# Fitting a minibinder to a mixed-charge surface

The site on this Campylobacter DUF4304 domain-containing protein poses a problem of mixed chemistry. Acidic and basic side chains lie close together, interspersed with polar and hydrophobic groups, so a binder residue that reaches for an opposite charge may also meet a like one.

Target sequence: MKEIFETLINQTAKPLLKENGFTKKGLNFFKKQNELIFTINFQKSSANSPFETKFYINCGVYASIFDTTLGKNAPLYPKEYECHFRERISTILKENDGYFIDQNTDMNELGKKLTQDLNLAVKFLDEIKSADELMKILLAKGGLNLIDTIFEYLLASKNEKIFIEQSWKLYVKYGNEARWQIFENKINKMLEKYGLEKINFNETVKRSD

Starting minibinder, 64 residues: MPAKLSDEEHDDLDYELAHVLGRPLDRPVSAEEKAELREFFAMAFGPDGQDYYDAYIANLERRQ

Backbone model:
Amino acid sequence: MKEIFETLINQTAKPLLKENGFTKKGLNFFKKQNELIFTINFQKSSANSPFETKFYINCGVYASIFDTTLGKNAPLYPKEYECHFRERISTILKENDGYFIDQNTDMNELGKKLTQDLNLAVKFLDEIKSADELMKILLAKGGLNLIDTIFEYLLASKNEKIFIEQSWKLYVKYGNEARWQIFENKINKMLEKYGLEKINFNETVKRSD
Amino acid sequence: MPAKLSDEEHDDLDYELAHVLGRPLDRPVSAEEKAELREFFAMAFGPDGQDYYDAYIANLERRQ
């Protein structure tokens, strides 16, 4: 059953993704599109058995400007975990997460499903045209693991109004919790780095005081 | 309960935390990396963050 996973990738996914401009490196597929790199990654579950293989498809969008703005090197072939936008294909397509292979799996139907899903994922990725469009997607998604990258890009690109708006969104959501200190420290470090005045979070909307 | 994670919760955390560390969770985490994970769990889970961190680390180290 484990070799069927690799056969599925090489016989179904690889030809389709190559036709769409992707280059394969192991379980990772890469496509350079303008100033972006798109990734599609096949990830086996950590809990597989000899009788069942579960795998995921991870989609990513990488923008080198987000890393170089942080003073980091920009990899030529970013891994999916190095991408700035990262989503399971199931989230993009609004489907149940994961693909299963066992002894009862109809491999022709799985191949058709995979083909359909990959075509839709490529269409989604191809609609992202620029680092600014990517930043809008990241802001709407609201992931906390990119907070430093988002803050740095916004201030380095002189988007101070958006930075202030994002800071207020964090305050509205977390300002009454102990974790707010983590966010406030990050915000203040960024303001100091860019020579900006501290944000007065105490001038918020009136409460039942 | 945070003391025991389902297989899917582990896969989801491995996926999310690979981004936090900039590498896959396929080898032991260093003390420096543990500090990065503690901060992320505190941001993401607030008061439950330490319990989720402890559960994840215990399982990760048993897998290795």

All structures and outcomes here come from computational predictions assessed at the interface, not from measurements.

On the binder's first helix, Asp11 hydrogen-bonds to target Ser45, Ser46 and Tyr56, while Glu8 and Asp12 form salt bridges with target Lys54 and Arg88, respectively. Binder Tyr15 and His19 lie against target Arg86. On the second helix, Glu39 pairs with target Lys186, and Met43 rests on target Ile182 and Phe183. This starting design serves as the current lead until another improves on it.

## Design 1: Y15Q and A44V

Swap in Y15Q and A44V and the binder is predicted to bind much like the current lead. Binder Tyr15 lies across target Asn58, Glu80, Arg86 and Arg88. Glutamine gives up that broad contact but touches target Gln43 and hydrogen-bonds to Glu80, which may compensate. On the second helix, binder Val44 keeps alanine's backbone hydrogen bond to target Arg179. Neither substitution is kept.

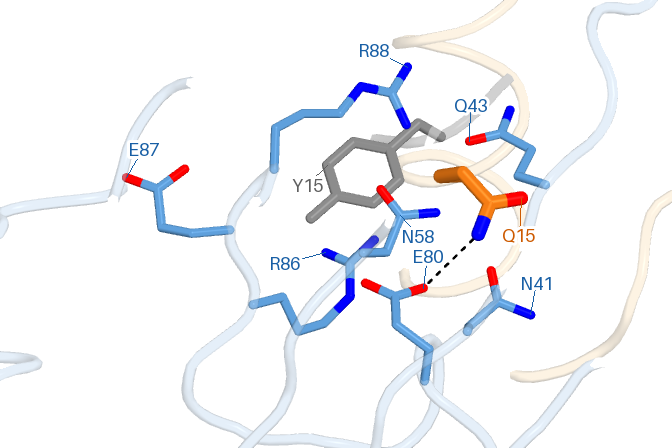
Y15Q near target Glu80, Arg86 and Arg88, with the old side chain gray, the new one orange and target residues blue. Here and below, any dashes link polar atoms that lie close in one sampled model; the description keeps to bonds found in a majority of the models.

## Design 2: Y15R and G22R

The predicted binding verdict for Y15R with G22R: improved. Binder Arg15 forms a salt bridge with target Glu80, although it sits near the like charges of Arg86 and Arg88. In the loop after the first helix, Gly22 only grazes target Tyr81, whereas Arg22 reaches target Asp67 for a salt bridge and hydrogen-bonds to the backbone of Glu82.

Pairing with these acids plausibly outweighs the repulsion, but neither arginine can be credited alone. This design becomes the current lead.

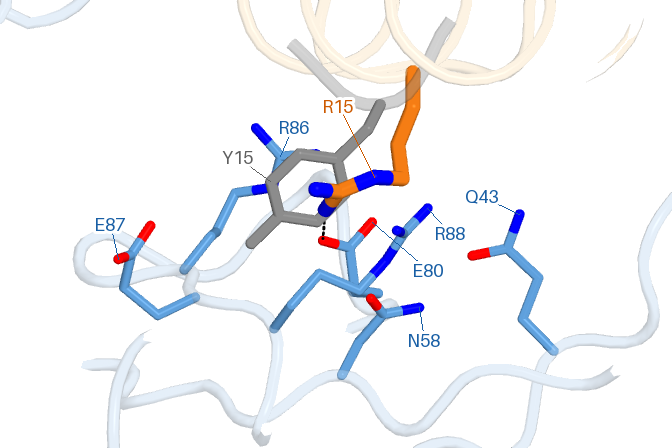
Y15R among target Asn58, Glu80, Arg86 and Arg88.

## Design 3: R15E and A42Q

Modeling suggests that R15E with A42Q greatly loosens binding relative to the current lead. No reliable bound arrangement emerges, so we must reason from the old contacts. Glutamate at binder position 15 might seem suited to the target's arginines, but it would turn the salt bridge with target Glu80 into repulsion. Binder Ala42, on the second helix, only skims target Arg179 and Ile182, though enlarging it could also matter. Both substitutions are dropped.

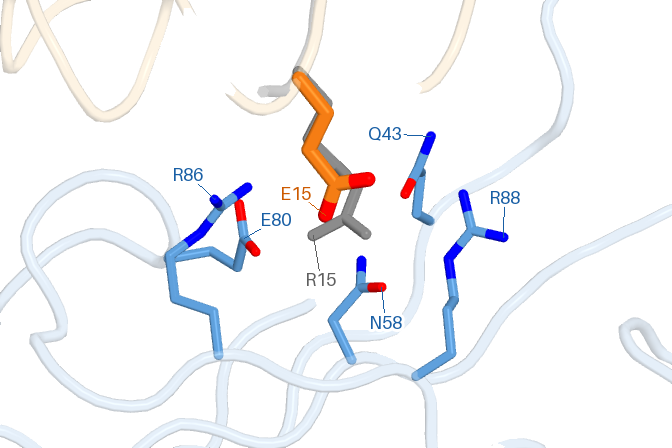
R15E laid onto the earlier design's pose, near target Glu80, Arg86 and Arg88.

## Design 4: R15D and R22G

Following R15D and R22G, the complex shows severely impaired predicted binding, and the binder cannot be placed with confidence. Aspartate would again set an acid near target Glu80, while glycine removes the side chain that reaches target Asp67. Losing these attractions while adding repulsion is a likely explanation. The current lead stands.

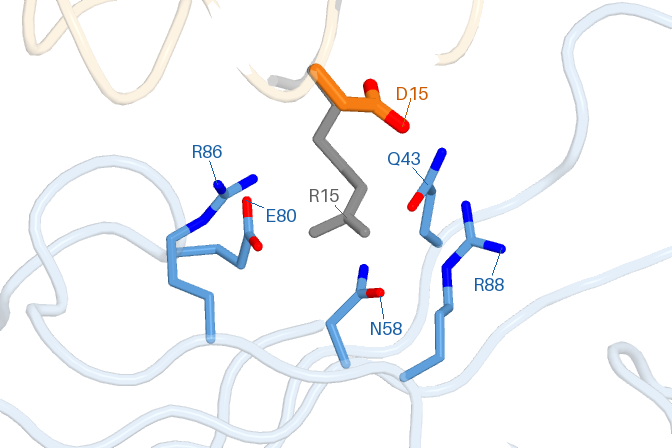
R15D superimposed on the earlier design's pose, with target Asn58, Glu80 and Arg86.

## Design 5: R22I and G46D

Swap in R22I and G46D and the design ends up a far weaker binder in the prediction, with no dependable docking position. Isoleucine cannot reproduce binder Arg22's salt bridge to target Asp67. Binder Gly46, in a loop, lightly touches target Arg179. An aspartate there looks complementary, but glycine permits backbone shapes that other residues resist, so either change could be responsible. Neither is retained.

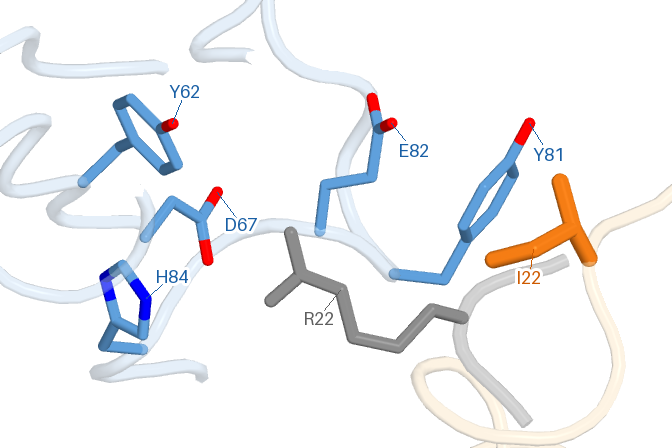
R22I laid onto the earlier design's pose, beside target Asp67, Tyr81 and Glu82.

## Design 6: R22S and R23K

For R22S with R23K, the computed binding verdict is much worse. The binder's placement is again uncertain. Serine is probably too short to reach target Asp67 as Arg22 does, while the neighboring loop substitution preserves a positive charge at a position that only brushes target Tyr81. That casts more suspicion on serine, without isolating it. The current lead is unchanged.

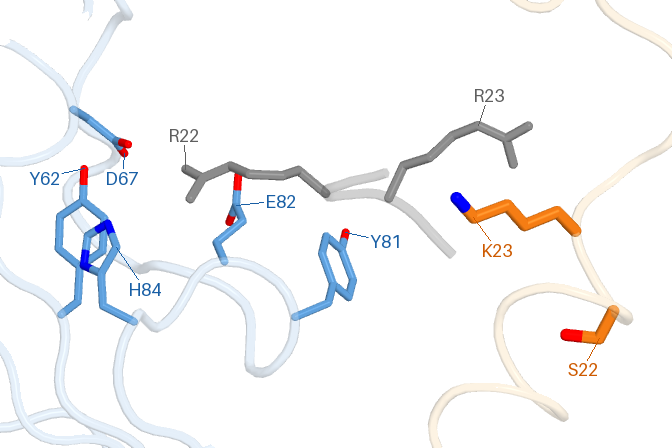
R22S and R23K overlaid on the earlier design's pose, near target Asp67, Tyr81 and Glu82.

## Design 7: R23K and M43E

The modeled complex suggests that R23K with M43E loosens binding sharply. Binder Lys23 remains as peripheral as the arginine it replaces. Binder Met43, however, nestles among target Ile147, Ile182, Phe183 and Lys186. Glutamate keeps some of that packing and gains a salt bridge to Lys186, but it approaches target Asp148 and loses the backbone hydrogen bond to Arg179. Binder Arg22 also loses its pairing with target Asp67.

A new salt bridge may not repay the cost of stripping water from a carboxylate on a hydrophobic patch. This design is set aside.

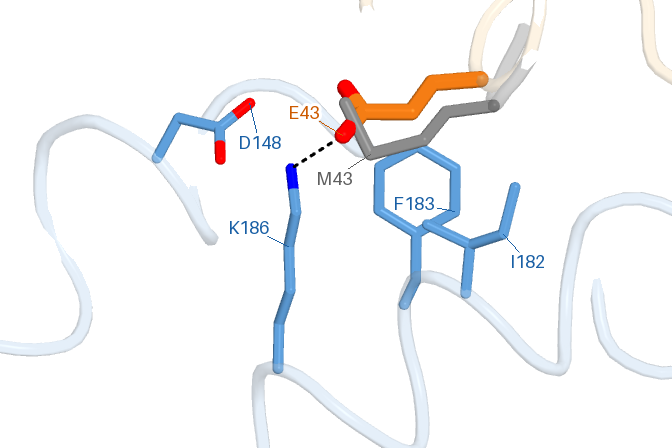
M43E with target Asp148, Ile182, Phe183 and Lys186, the old binder laid onto the new pose.

## Design 8: A42Y and M43V

Following A42Y and M43V, predicted binding is greatly impaired. Binder Tyr42 makes fuller contact with target Arg179 and Ile182 than alanine does. Binder Val43 still touches target Ile182 and Phe183 and gains Leu144, but loses Ile147 and Lys186.

Farther away, binder His19 loses hydrogen bonds to target Cys83, Arg86 and Asn145. A bulky ring beside a shorter, branched side chain may shift how the whole binder sits. Neither substitution goes forward.

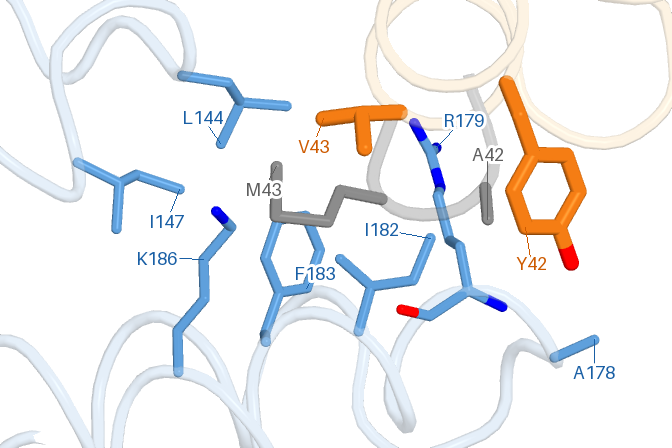
M43V and A42Y against target Leu144, Arg179, Ile182 and Phe183.

## Design 9: E16Q and E39H

Swap in E16Q and E39H and the expected result is a much weaker binder. In the current lead, first-helix Glu16 pairs with target Arg86 and hydrogen-bonds to Asn145, while second-helix Glu39 pairs with target Lys186. Both replacements make only glancing contact, and binder Glu8 and Asp11 lose their links to target Lys54 and Ser46. The acids may together help hold the helices in place, and both stay in the current lead.

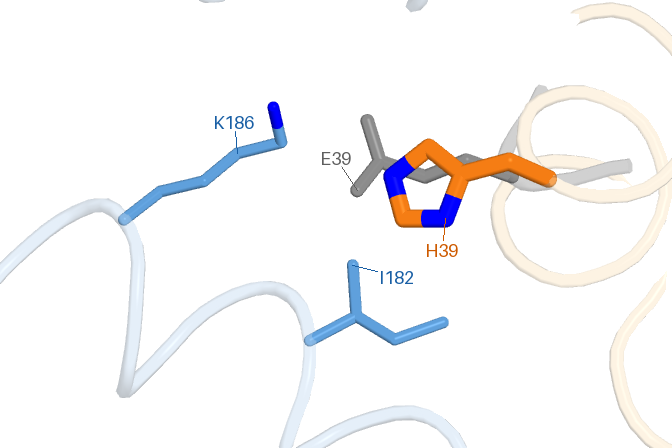
E39H beside target Ile182 and Lys186.

## Design 10: R15H and R22G

The predicted binding verdict for R15H with R22G: about steady. The salt bridges to target Glu80 and Asp67 disappear, but binder His15 lies against target Asn58, Arg86 and Arg88 and hydrogen-bonds to Glu80 and Arg86.

Design 4 differs from this one only in having aspartate at position 15, so the predictions clearly prefer histidine there. A largely neutral, polar ring probably suits neighbors of both charges. The current lead keeps its place.

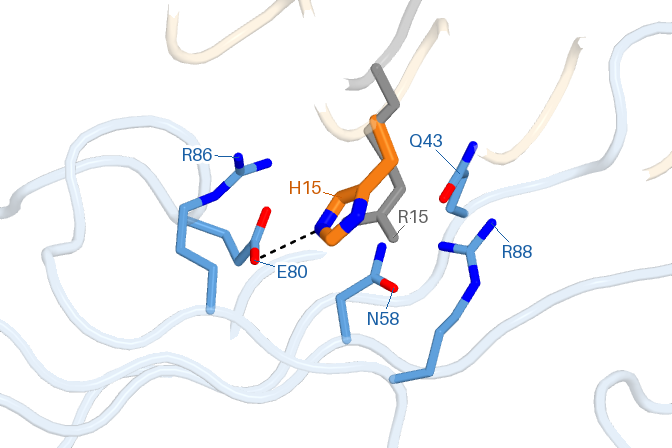
R15H among target Asn58, Glu80, Arg86 and Arg88.

## Design 11: R23V and G46E

Modeling suggests that R23V with G46E loosens binding drastically, leaving no trustworthy placement. Binder Arg23 and Gly46 scarcely touch target Tyr81 and Arg179, respectively, so their contacts do not explain the result. As in design 5, an acid replaces Gly46, which hints at a constraint on that loop, but each case includes another substitution. Both changes are discarded.

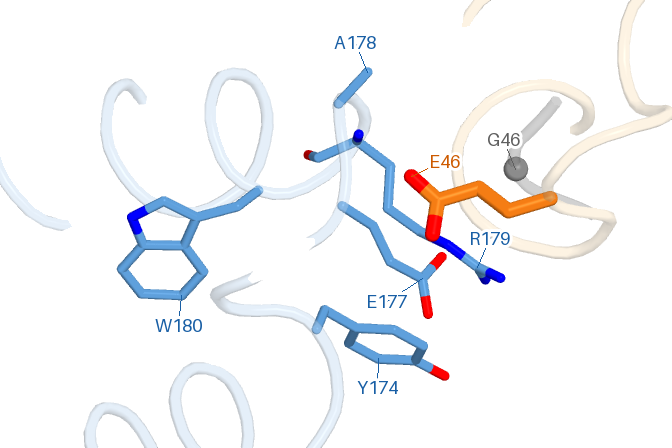
G46E laid onto the earlier design's pose, near target Glu177, Arg179 and Trp180.

## Design 12: R15Y and R23K

Following R15Y and R23K, the complex shows improved predicted binding. The restored binder Tyr15 gives up the salt bridge to target Glu80, but spreads over Asn58, Arg86 and Arg88 and hydrogen-bonds to the target backbone at Glu87 and Arg88. Removing a positive charge from beside those arginines probably helps.

Binder Lys23 still only brushes target Tyr81, although binder Ala18 and His19 now settle against that ring. Lysine's own contribution is unresolved. This design becomes the current lead, carrying Tyr15, Arg22 and Lys23.

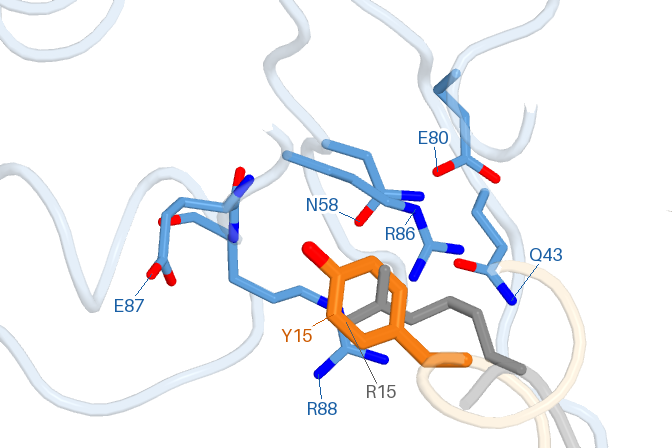
R15Y with target Asn58, Arg86, Glu87 and Arg88.

## Design 13: A3I and R27V

Swap in A3I and R27V and the binder comes out weaker in the prediction. Neither loop position makes lasting contact with the target before or after, so direct contacts offer no explanation. Binder His19 loses its packing against target Tyr81, and binder Arg22 loses contact with target His84 and Leu146, suggesting an indirect effect on the binder's shape. Neither change is kept.

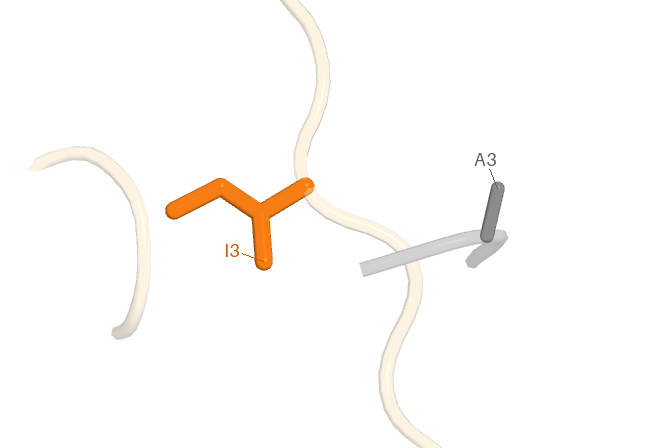
A3I with the old binder laid onto the new pose and no target residue close enough to draw.

## Design 14: R22G and A44K

For R22G with A44K, the computed binding verdict is roughly unchanged. Glycine surrenders binder Arg22's interactions with target Asp67, His84 and Leu146, but also removes a like charge near target Lys72. Binder Lys44 makes a backbone hydrogen bond to target Arg179, which Ala44 hardly touches in the current lead. These effects may offset each other, or Arg22 may contribute less than its contacts imply. The current lead remains.

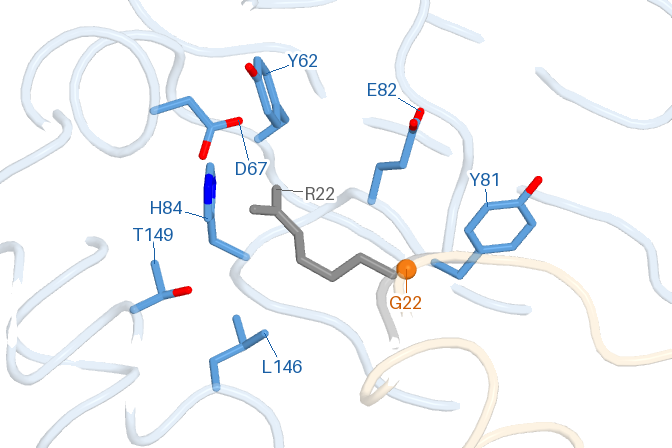
R22G near target Asp67, Glu82, His84 and Leu146.

## Design 15: D12Y and E16L

The modeled complex suggests that D12Y with E16L loosens binding relative to the current lead. On the binder's first helix, Tyr12 leans on target Arg88 but loses aspartate's salt bridge, and Leu16 cannot make glutamate's hydrogen bond to target Asn145. Binder His19 also loses hydrogen bonds to target Cys83 and Asn145. Hydrophobic bulk appears a poor exchange for polar partners here, and both substitutions are rejected.

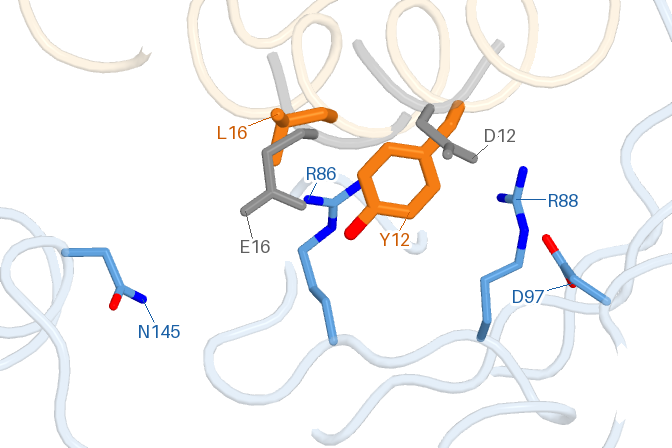
E16L and D12Y beside target Arg86, Arg88, Asp97 and Asn145.

## The resulting binder

The best design overall is design 12: MPAKLSDEEHDDLDYELAHVLRKPLDRPVSAEEKAELREFFAMAFGPDGQDYYDAYIANLERRQ

It differs from the start only by G22R and R23K, yet is predicted to bind far better, with a confidently modeled interface.

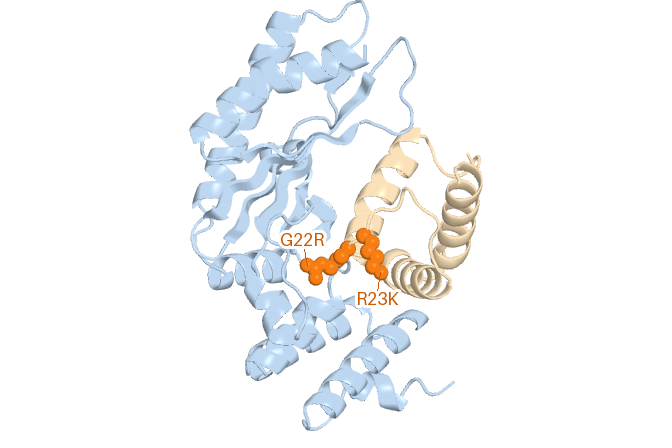
The whole final complex, with the target pale blue, the binder pale orange and the G22R and R23K side chains as orange spheres.

## What this target wants

On the binder's first helix, the predictions favor a polar ring at position 15, tyrosine or perhaps histidine, lying over target Arg86 and Arg88. Around it, they favor keeping Asp12 and Glu16, facing target Arg88 and Asn145. Binder Asp11 and His19 supply further hydrogen bonds, though neither is tested by substitution.

In the following loop, the favored pair is Arg22, reaching target Asp67, and Lys23. Glycine at position 22 is tolerated in some combinations. On the second helix, the predictions favor flexible, hydrophobic Met43 against target Ile182 and Phe183, with Glu39 paired to target Lys186.

They disfavor designs with acids at binder positions 15, 43 or 46, isoleucine or serine at 22, or Tyr42 together with Val43. Even hydrophobic changes in loops away from the interface can lower predicted binding. Because the substitutions come in pairs, most of these cautions apply to combinations more firmly than to single residues.